# A two-helix minibinder against a metalloprotease

The binder covered a largely helical surface of a metalloprotease, where small alanines and glycines lay among larger nonpolar side chains, with acidic residues and loops at the margins. It had 63 residues, arranged as an N-terminal loop and two helices. All structures and binding effects described here were computed, and none was measured.

Target sequence: MEKNTGGADMITGRFRIYPSRDNYMLEEDGHYYEARIHDTVESLLLWGHQKRGGHTVDYKAIVIPDYNVSKDGYIHNRVGWVGLCLPYLDAGIVAHEALHIATSYLRLKGLLKLGEDIDDDEETLAYTLGTVMSQIGAYIHKRYR

Starting binder: MKFNFDFDDDTDDDEVIEAIEKWFKSVLEKAKESGDPEDDELIENLEDALEWLEWFKEFFKKL

Backbone model:
């Protein structure tokens, strides 16, 4: 299926977010979220609705956990997608989606449980959120100065 | 941990920022009071993240 109408690229930025990179609280692995920055919200929604099987709820950004397990039991490197759109990017969206990425990743690794004793989980979650936000910031700073 | 990270999709983004900033500052305060050198990387990481948040606030006003 064609990804672009008329052959034009609908995204303006693309990068990978690695929650375990330079994160001393985690064992480093190659797992990442594929992040896309769309030129318009309409482009984001077209892409996101296809990824979610035609779900029609509108949003200005989204994190879609999505991973595959090989028959040998290992998890392939891409463990999710992040959809952003440039016209609506702001600090709140970045912070909110970074939190979704951090919590999604830690749940995948079995390191985050809801409503339990989480004193050690607090520092790990805070650090992981911080490193995700810094990776997003570094890309945006470099790409869109 | 006292941070509620189960924000629903309807939560105002400014409310999310405020909650995260308050939480990071709480974690930073505890780490600095401990004096444990193992927390030096945590402190640096969270201070960098708070700086990115402030940068985002200013940068996106200009787009």
């Amino acid at each position: 299926m064609e990804k672009n109408t008329g052959g034009a690229d609908m995204i303006t930025g693309r990068f990978r977010i690695y929650p375990s990179r330079d994160n001393y609280m985690l064992e480093e692995d190659g797992h990442y979220y594929e992040a896309r920055i769309h030129d318009t919200v309409e482009s984001l929604l077209l892409w996101g609705h296809q990824k979610r099987g035609g779900h029609t709820v509108d949003y200005k950004a989204i994190v879609i956990p999505d991973y595959n397990v090989s028959k040998d039991g290992y998890i392939h490197n891409r463990v999710g997608w992040v959809g952003l759109c440039l016209p609506y990017l702001d600090a709140g969206i970045v912070a909110h989606e970074a939190l979704h990425i951090a919590t999604s990743y830690l749940r995948l690794k079995g390191l985050l449980k809801l409503g339990e004793d989480i004193d050690d989980d607090e520092e790990t979650l805070a650090y992981t959120l911080g490193t995700v936000m810094s990776q997003i910031g570094a890309y945006i700073h470099k790409r869109y100065r | 941990m006292k941070f509620n990270f189960d924000f629903d999709d309807d939560t105002d983004d400014d409310e999310v920022i405020e909650a995260i900033e308050k939480w990071f500052k709480s974690v930073l305060e505890k780490a600095k009071e401990s004096g444990d050198p193992e927390d030096d990387e945590l402190i640096e990481n969270l201070e960098d993240a708070l700086e990115w948040l402030e940068w985002f606030k200013e940068f996106f006003k200009k787009l």

Each candidate carried substitutions in the binder and was compared with the baseline, the best design up to that point.

## The helical core and the N-terminal loop

The first candidate combined F24L and F59A. Binder Phe24 had rested on target Ala126, Leu129 and Met133, and Phe59 on target Ile140 and Tyr144. It was expected to be a weaker binder. Leu24 no longer reached Met133 and Ala59 made no lasting contact, so lost nonpolar coverage at either site could have been responsible.

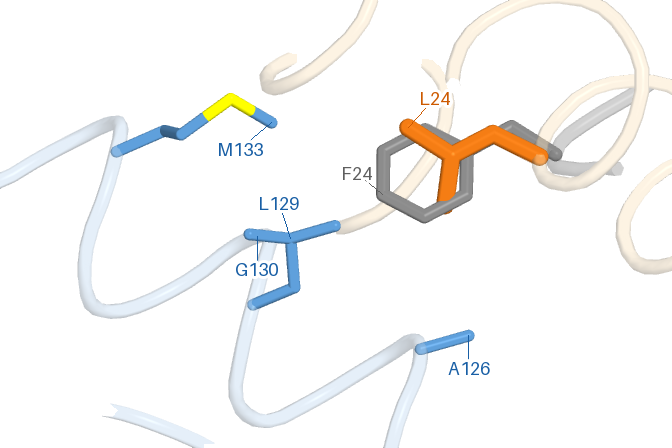
F24L beside target Ala126, Leu129 and Met133, with the old side chain gray, the new one orange and target residues blue. Throughout, dashed lines are the polar contacts of just the one model drawn; the text goes by what most predictions agree on, which may be fewer bonds.

F3M, F7Y and E38M came next. Both phenylalanines had touched target Leu99, while the Glu38 backbone hydrogen-bonded to target Tyr24. A weaker binder was again expected. Tyr7 and Met38 preserved their contacts, but Met3 lost its hold on Leu99, a possible source of the decline.

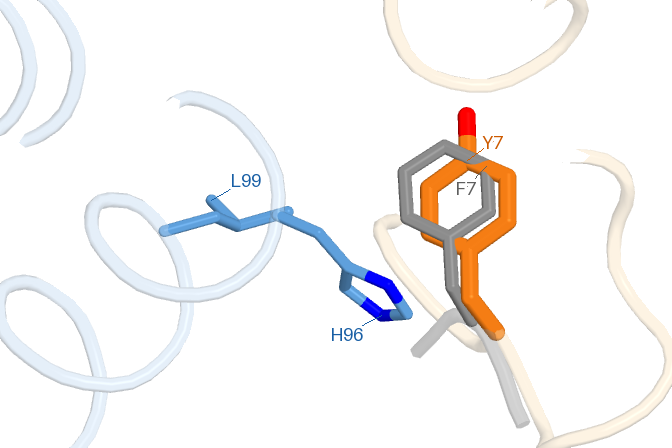
F7Y near target His96 and Leu99.

F3L altered the same Leu99 contact and was paired with L42F, where the leucine had lain against target Met25, Glu123 and Tyr127. This candidate was expected to bind far more weakly. It could not be placed reliably on the target, leaving no contacts to explain why.

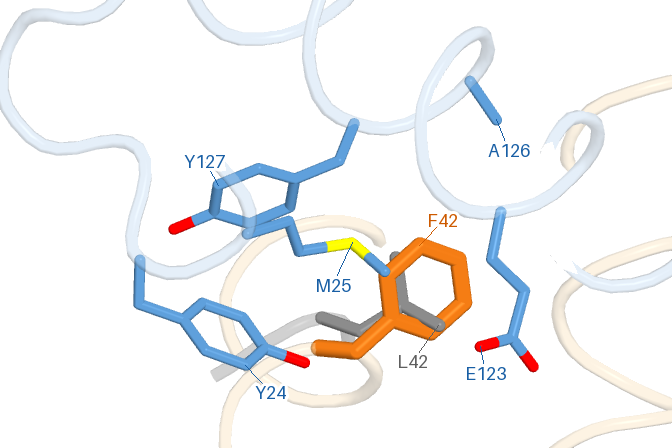
L42F among target Tyr24, Met25, Glu123 and Tyr127.

## The Glu122 patch and the C-terminal end

W23F changed a tryptophan that hydrogen-bonded to target Glu122 and covered Leu125 and Ala126, while L63R replaced a terminal leucine that only grazed target Leu86. The pair was expected to make a stronger binder and became the baseline. Phe23 kept the packing without the hydrogen bond, and Arg63 bonded to the backbone of target Leu86, Pro87 and Leu89. Arginine suits exposed backbone carbonyls, which may have helped, although neither substitution was tried alone.

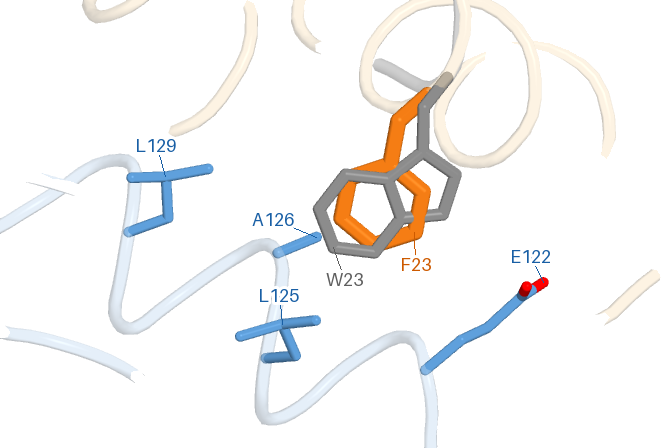
W23F beside target Glu122, Leu125 and Ala126.

The following candidate changed that arginine with R63L and added W55L, at a tryptophan spanning target Ile140 and His141. The expectation was a much weaker binder. Leu55 reached only His141, and Leu63 merely brushed target Tyr144. Losing the backbone hydrogen bonds, the aromatic ring or both probably loosened this end.

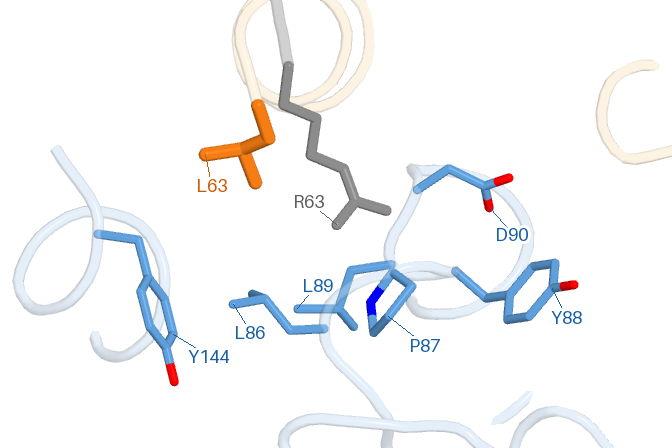
R63L beside the target stretch from Leu86 to Asp90, and Tyr144.

R63A was then tried with F56I and F60M. Phe56 had contacted target Ala91, Val94, Ile136 and Gly137, and Phe60 target Leu89, Asp90 and Ile140. This too was expected to be a far weaker binder. Ala63 had no stable contact, Ile56 shifted toward Asp90, and Met60 lost Ile140. The helix end seemed to have given up much of its grip on the target helix bearing Ile140.

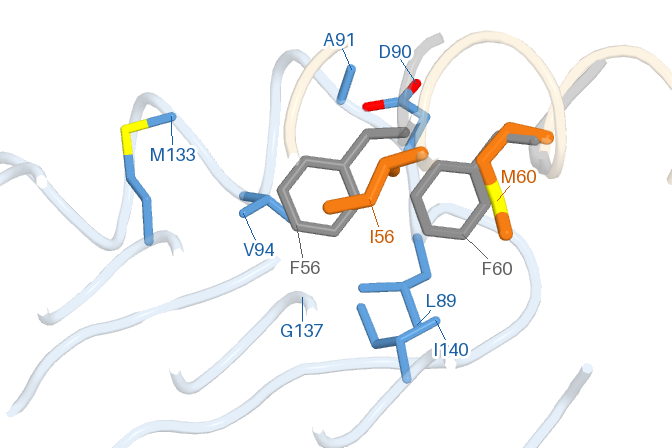
F56I and F60M near target Leu89, Ala91, Val94 and Ile140.

D39A removed a binder carboxylate close to target Glu123, while F60L changed the ring between target Leu89 and Ile140. Much weaker binding was expected. Ala39 made no steady contact, neither Leu60 nor Phe59 reached Ile140, and the Glu38 backbone bond disappeared. Any relief of charge repulsion was apparently outweighed.

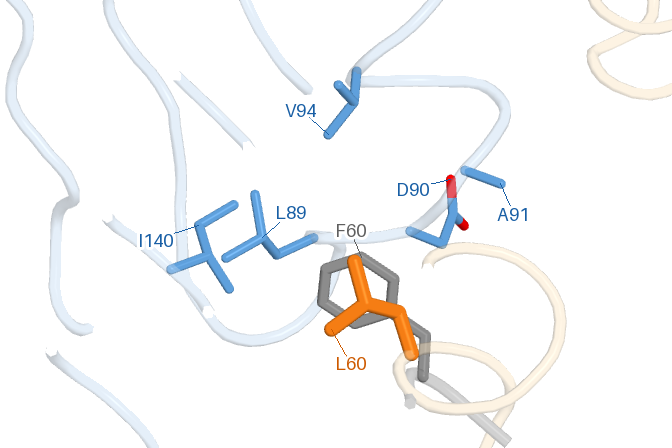
F60L near target Leu89, Asp90 and Ile140.

L42F returned alongside F59I, altering the contacts with target Met25, Glu123 and Tyr127 and with target Ile140 and Tyr144, respectively. The result was expected to be a far weaker binder. With no dependable pose, the cause remained open.

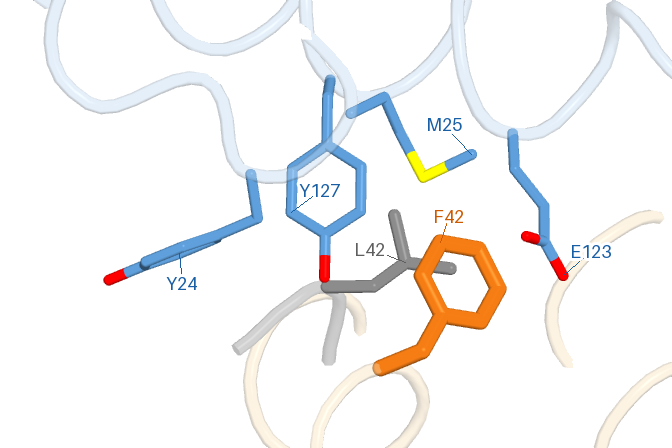
L42F beside target Met25, Glu123 and Tyr127.

## The acidic rim and the middle of the helices

K2Q changed a lysine that skimmed target Asp117 and Asp119, and K30R a lysine salt-bridged to target Glu122. Expected binding was about the same, and the baseline was kept. Arg30 maintained the bridge and Gln2 stayed peripheral, suggesting that either positive side chain could serve at position 30.

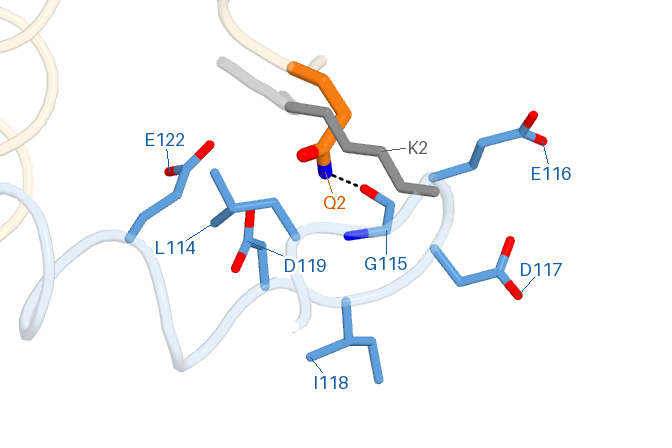
K2Q near target Asp117, Asp119 and Glu122.

K2Q was next combined with F7I, at the ring touching target Leu99, and W52F, at the tryptophan covering target Ser134, Gly137, Ala138 and His141. This candidate was expected to be a much weaker binder and yielded no trustworthy pose. Since K2Q had been tolerated earlier, the aromatic substitutions were the likelier causes.

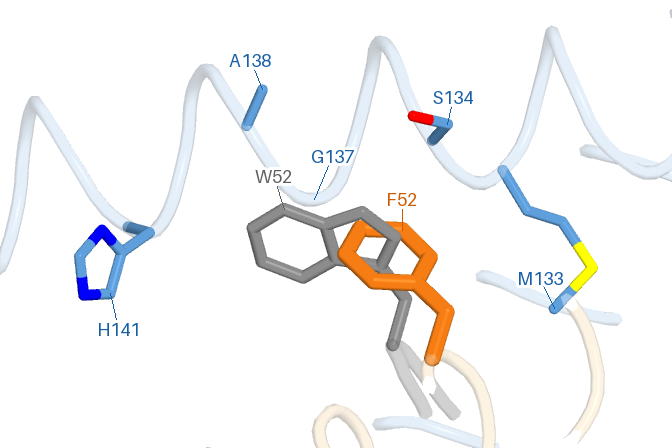
W52F over target Ser134, Gly137, Ala138 and His141.

V16P, N45R and L46M replaced residues touching target His96, Tyr127 and Ala126, respectively. A far weaker binder was expected here as well, and its placement was uncertain. Proline lacks the backbone hydrogen needed within a helix and may have disrupted the first one, but its effect was not isolated.

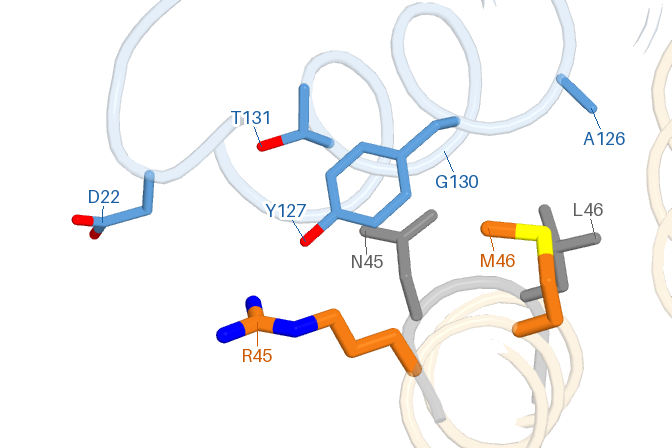
N45R and L46M, laid onto the baseline's pose, near target Ala126, Tyr127 and Gly130.

Another candidate shortened side chains through I20V, E41D and F56L. Ile20 had touched target Ala95 and Leu129, Glu41 target Tyr24, and Phe56 the patch around target Val94 and Gly137. It was expected to be a stronger binder, and all three substitutions entered the baseline. Val20 kept Leu129, Asp41 added Tyr127, and Leu56 exchanged Ile136 for Ile140. Binder Phe24, Lys57 and Phe59 also gained target Gly130, Ala91 and Arg145, respectively. Smaller side chains may together have let the helices settle more snugly.

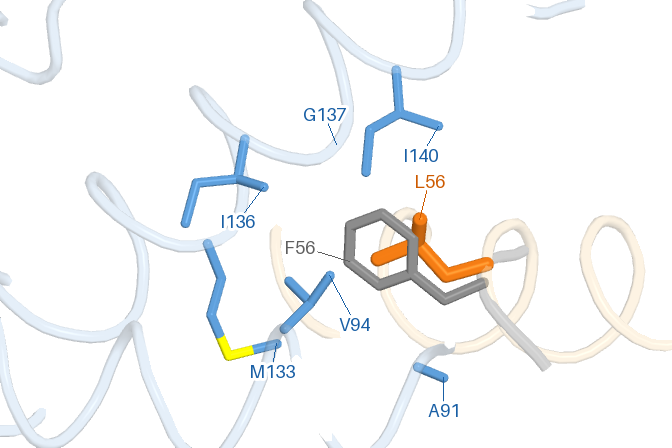
F56L among target Ala91, Val94, Gly137 and Ile140.

## The His141 end and its neighbouring patches

D48N altered an aspartate that hardly met target Ser134, and W55F the tryptophan on target Ile140 and His141. The candidate was expected to be neither stronger nor weaker, so neither change was kept. Asn48 remained marginal, and Phe55 retained only His141, suggesting that a smaller ring sufficed.

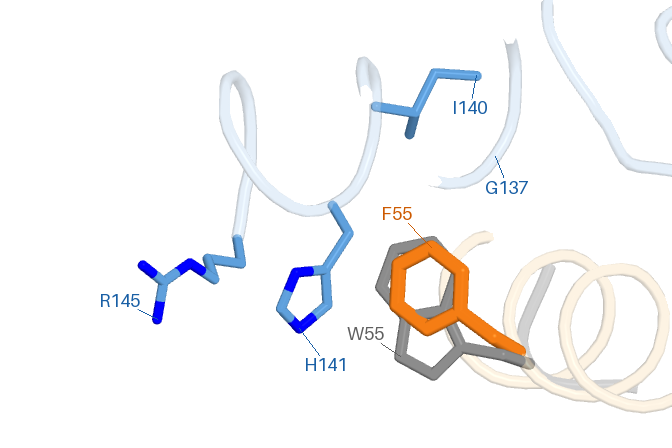
W55F beside target Ile140 and His141.

I17E, F59L and F60M followed. Ile17 had sat on target Ala91 and Gly92, Phe59 on target Ile140, Tyr144 and Arg145, and Phe60 on target Leu89, Asp90 and Ile140. Together they were expected to give a weaker binder. Glu17 added Ala95, but Leu59 made only glancing contacts and Met60 lost Ile140. Poorer coverage of Ile140, or a charge on the nonpolar alanine patch, could have accounted for this.

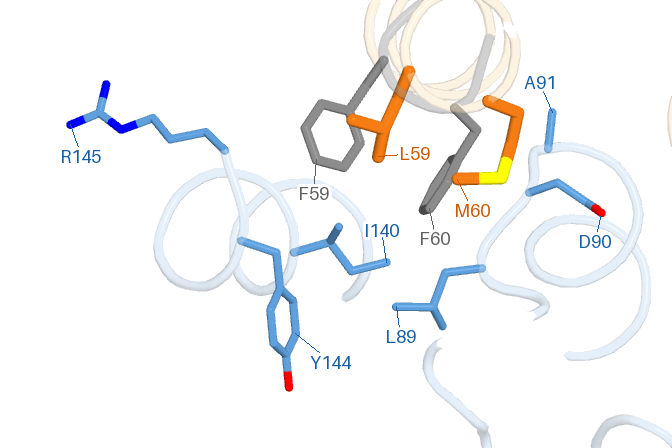
F59L and F60M near target Leu89, Ile140 and Tyr144.

L46W enlarged the residue on target Ala126, while W52Y changed the ring extending from target Ser134 to His141. Binding was expected to be weaker. Trp46 added Glu123, Tyr127 and a hydrogen bond to the Ala126 backbone, yet Tyr52 lost His141 and binder Asp41, Leu42 and Leu56 shed contacts. The extra bulk may have displaced its neighbours, or tyrosine may have covered too little.

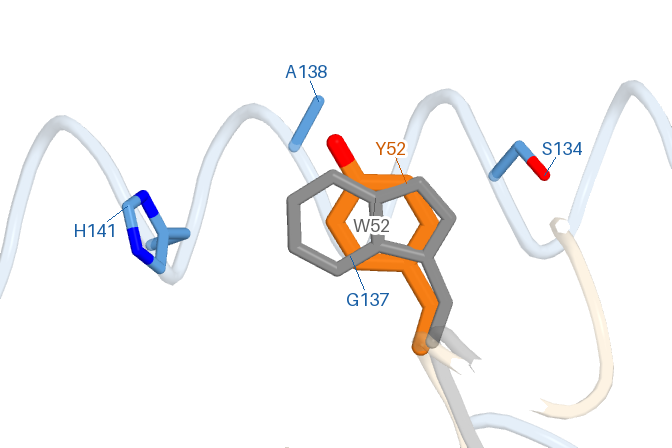
W52Y over target Ser134, Gly137, Ala138 and His141.

I17F, F23Y and L42F enlarged the residues facing target Ala91 and Gly92, target Glu122, Leu125 and Ala126, and target Met25, Glu123 and Tyr127, respectively. A weaker binder was expected. Phe17 added Ala95 and Phe42 added Ala126, while Tyr23 bonded to the target backbone but left Leu125. The contacts gave no clear explanation, though every candidate carrying Phe42 had fared poorly.

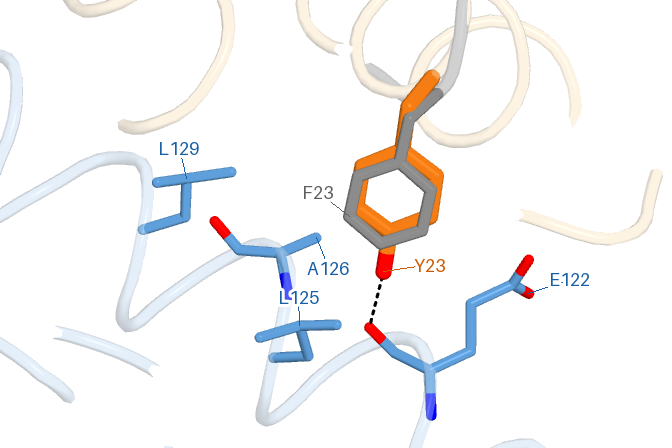
F23Y beside target Glu122, Leu125 and Ala126.

F23L and L42I revisited the latter two sites, together with W52N at the tryptophan lying across target Gly137 and Ala138. This candidate was expected to be a far weaker binder. Leu23 kept its partners, but Ile42 held only Tyr127, and Asn52 traded all its packing for a hydrogen bond to the target Met133 backbone. Lost coverage at positions 42 and 52 was the likely cost.

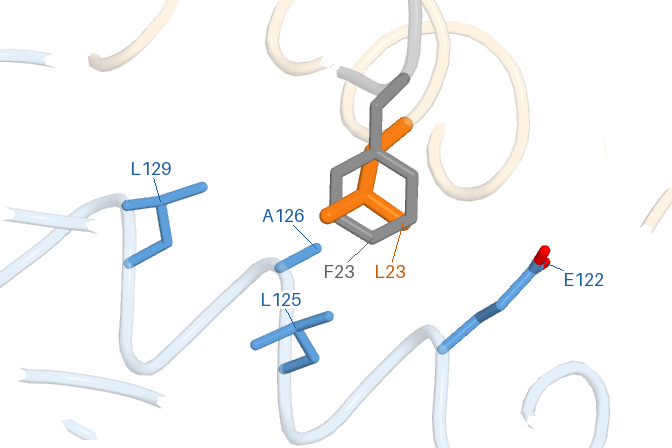
F23L beside target Glu122, Leu125 and Ala126.

I17L, at the contact with target Ala91 and Gly92, was paired with W55F, at the contact with target Ile140 and His141. An equally strong binder was expected, roughly speaking, and the baseline stood. Leu17 added Ala95, and Phe55 swapped Ile140 for Arg145. Both sites appeared to tolerate conservative changes.

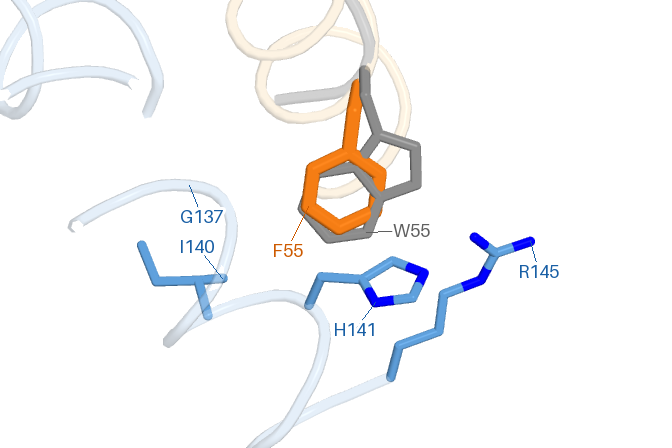
W55F near target Ile140, His141 and Arg145.

## The whole interface

The best design carried I20V, W23F, E41D, F56L and L63R, and was expected to be a stronger binder than the starting sequence.

Final binder: MKFNFDFDDDTDDDEVIEAVEKFFKSVLEKAKESGDPEDDDLIENLEDALEWLEWLKEFFKKR

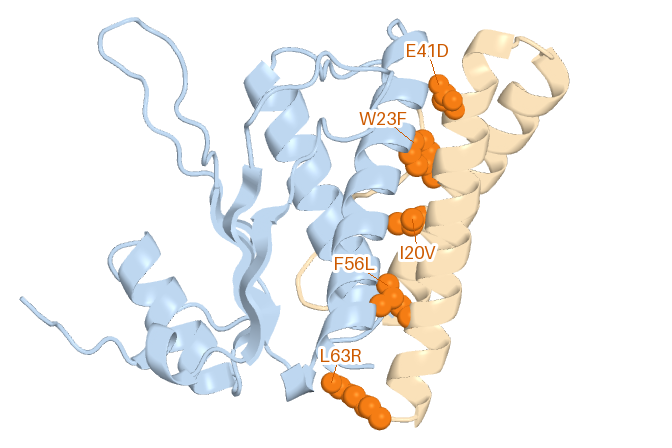
The final complex, with the target pale blue, the binder pale orange and the side chains that differ from the start as orange spheres.

The predictions favored broad nonpolar coverage of the target's helices, although substitutions came in groups and single-position preferences remained inferences. The favored aromatic residues were binder Phe23 and Phe24 around target Ala126, Trp52 over target Gly137 and Ala138, and Phe59 and Phe60 around target Ile140. Position 55 accepted tryptophan or phenylalanine against target His141, and the loop phenylalanines near target Leu99 were best left in place.

Between the rings, the predictions favored modest aliphatic side chains: isoleucine or leucine at 17, valine at 20, and leucine at 42, 46 and 56. At the margins they favored lysine or arginine at 30 for target Glu122, and aspartate at 41 beside target Tyr24 and Tyr127. Arg63 was also retained, though its bonds to the target backbone were not a steady feature of the final model.

The changes to avoid were shrinking the side chains at 52, 59 and 60, adding bulk at 42 or 46, and placing proline within a helix. New hydrogen bonds did not rescue predicted binding when nonpolar packing was lost elsewhere.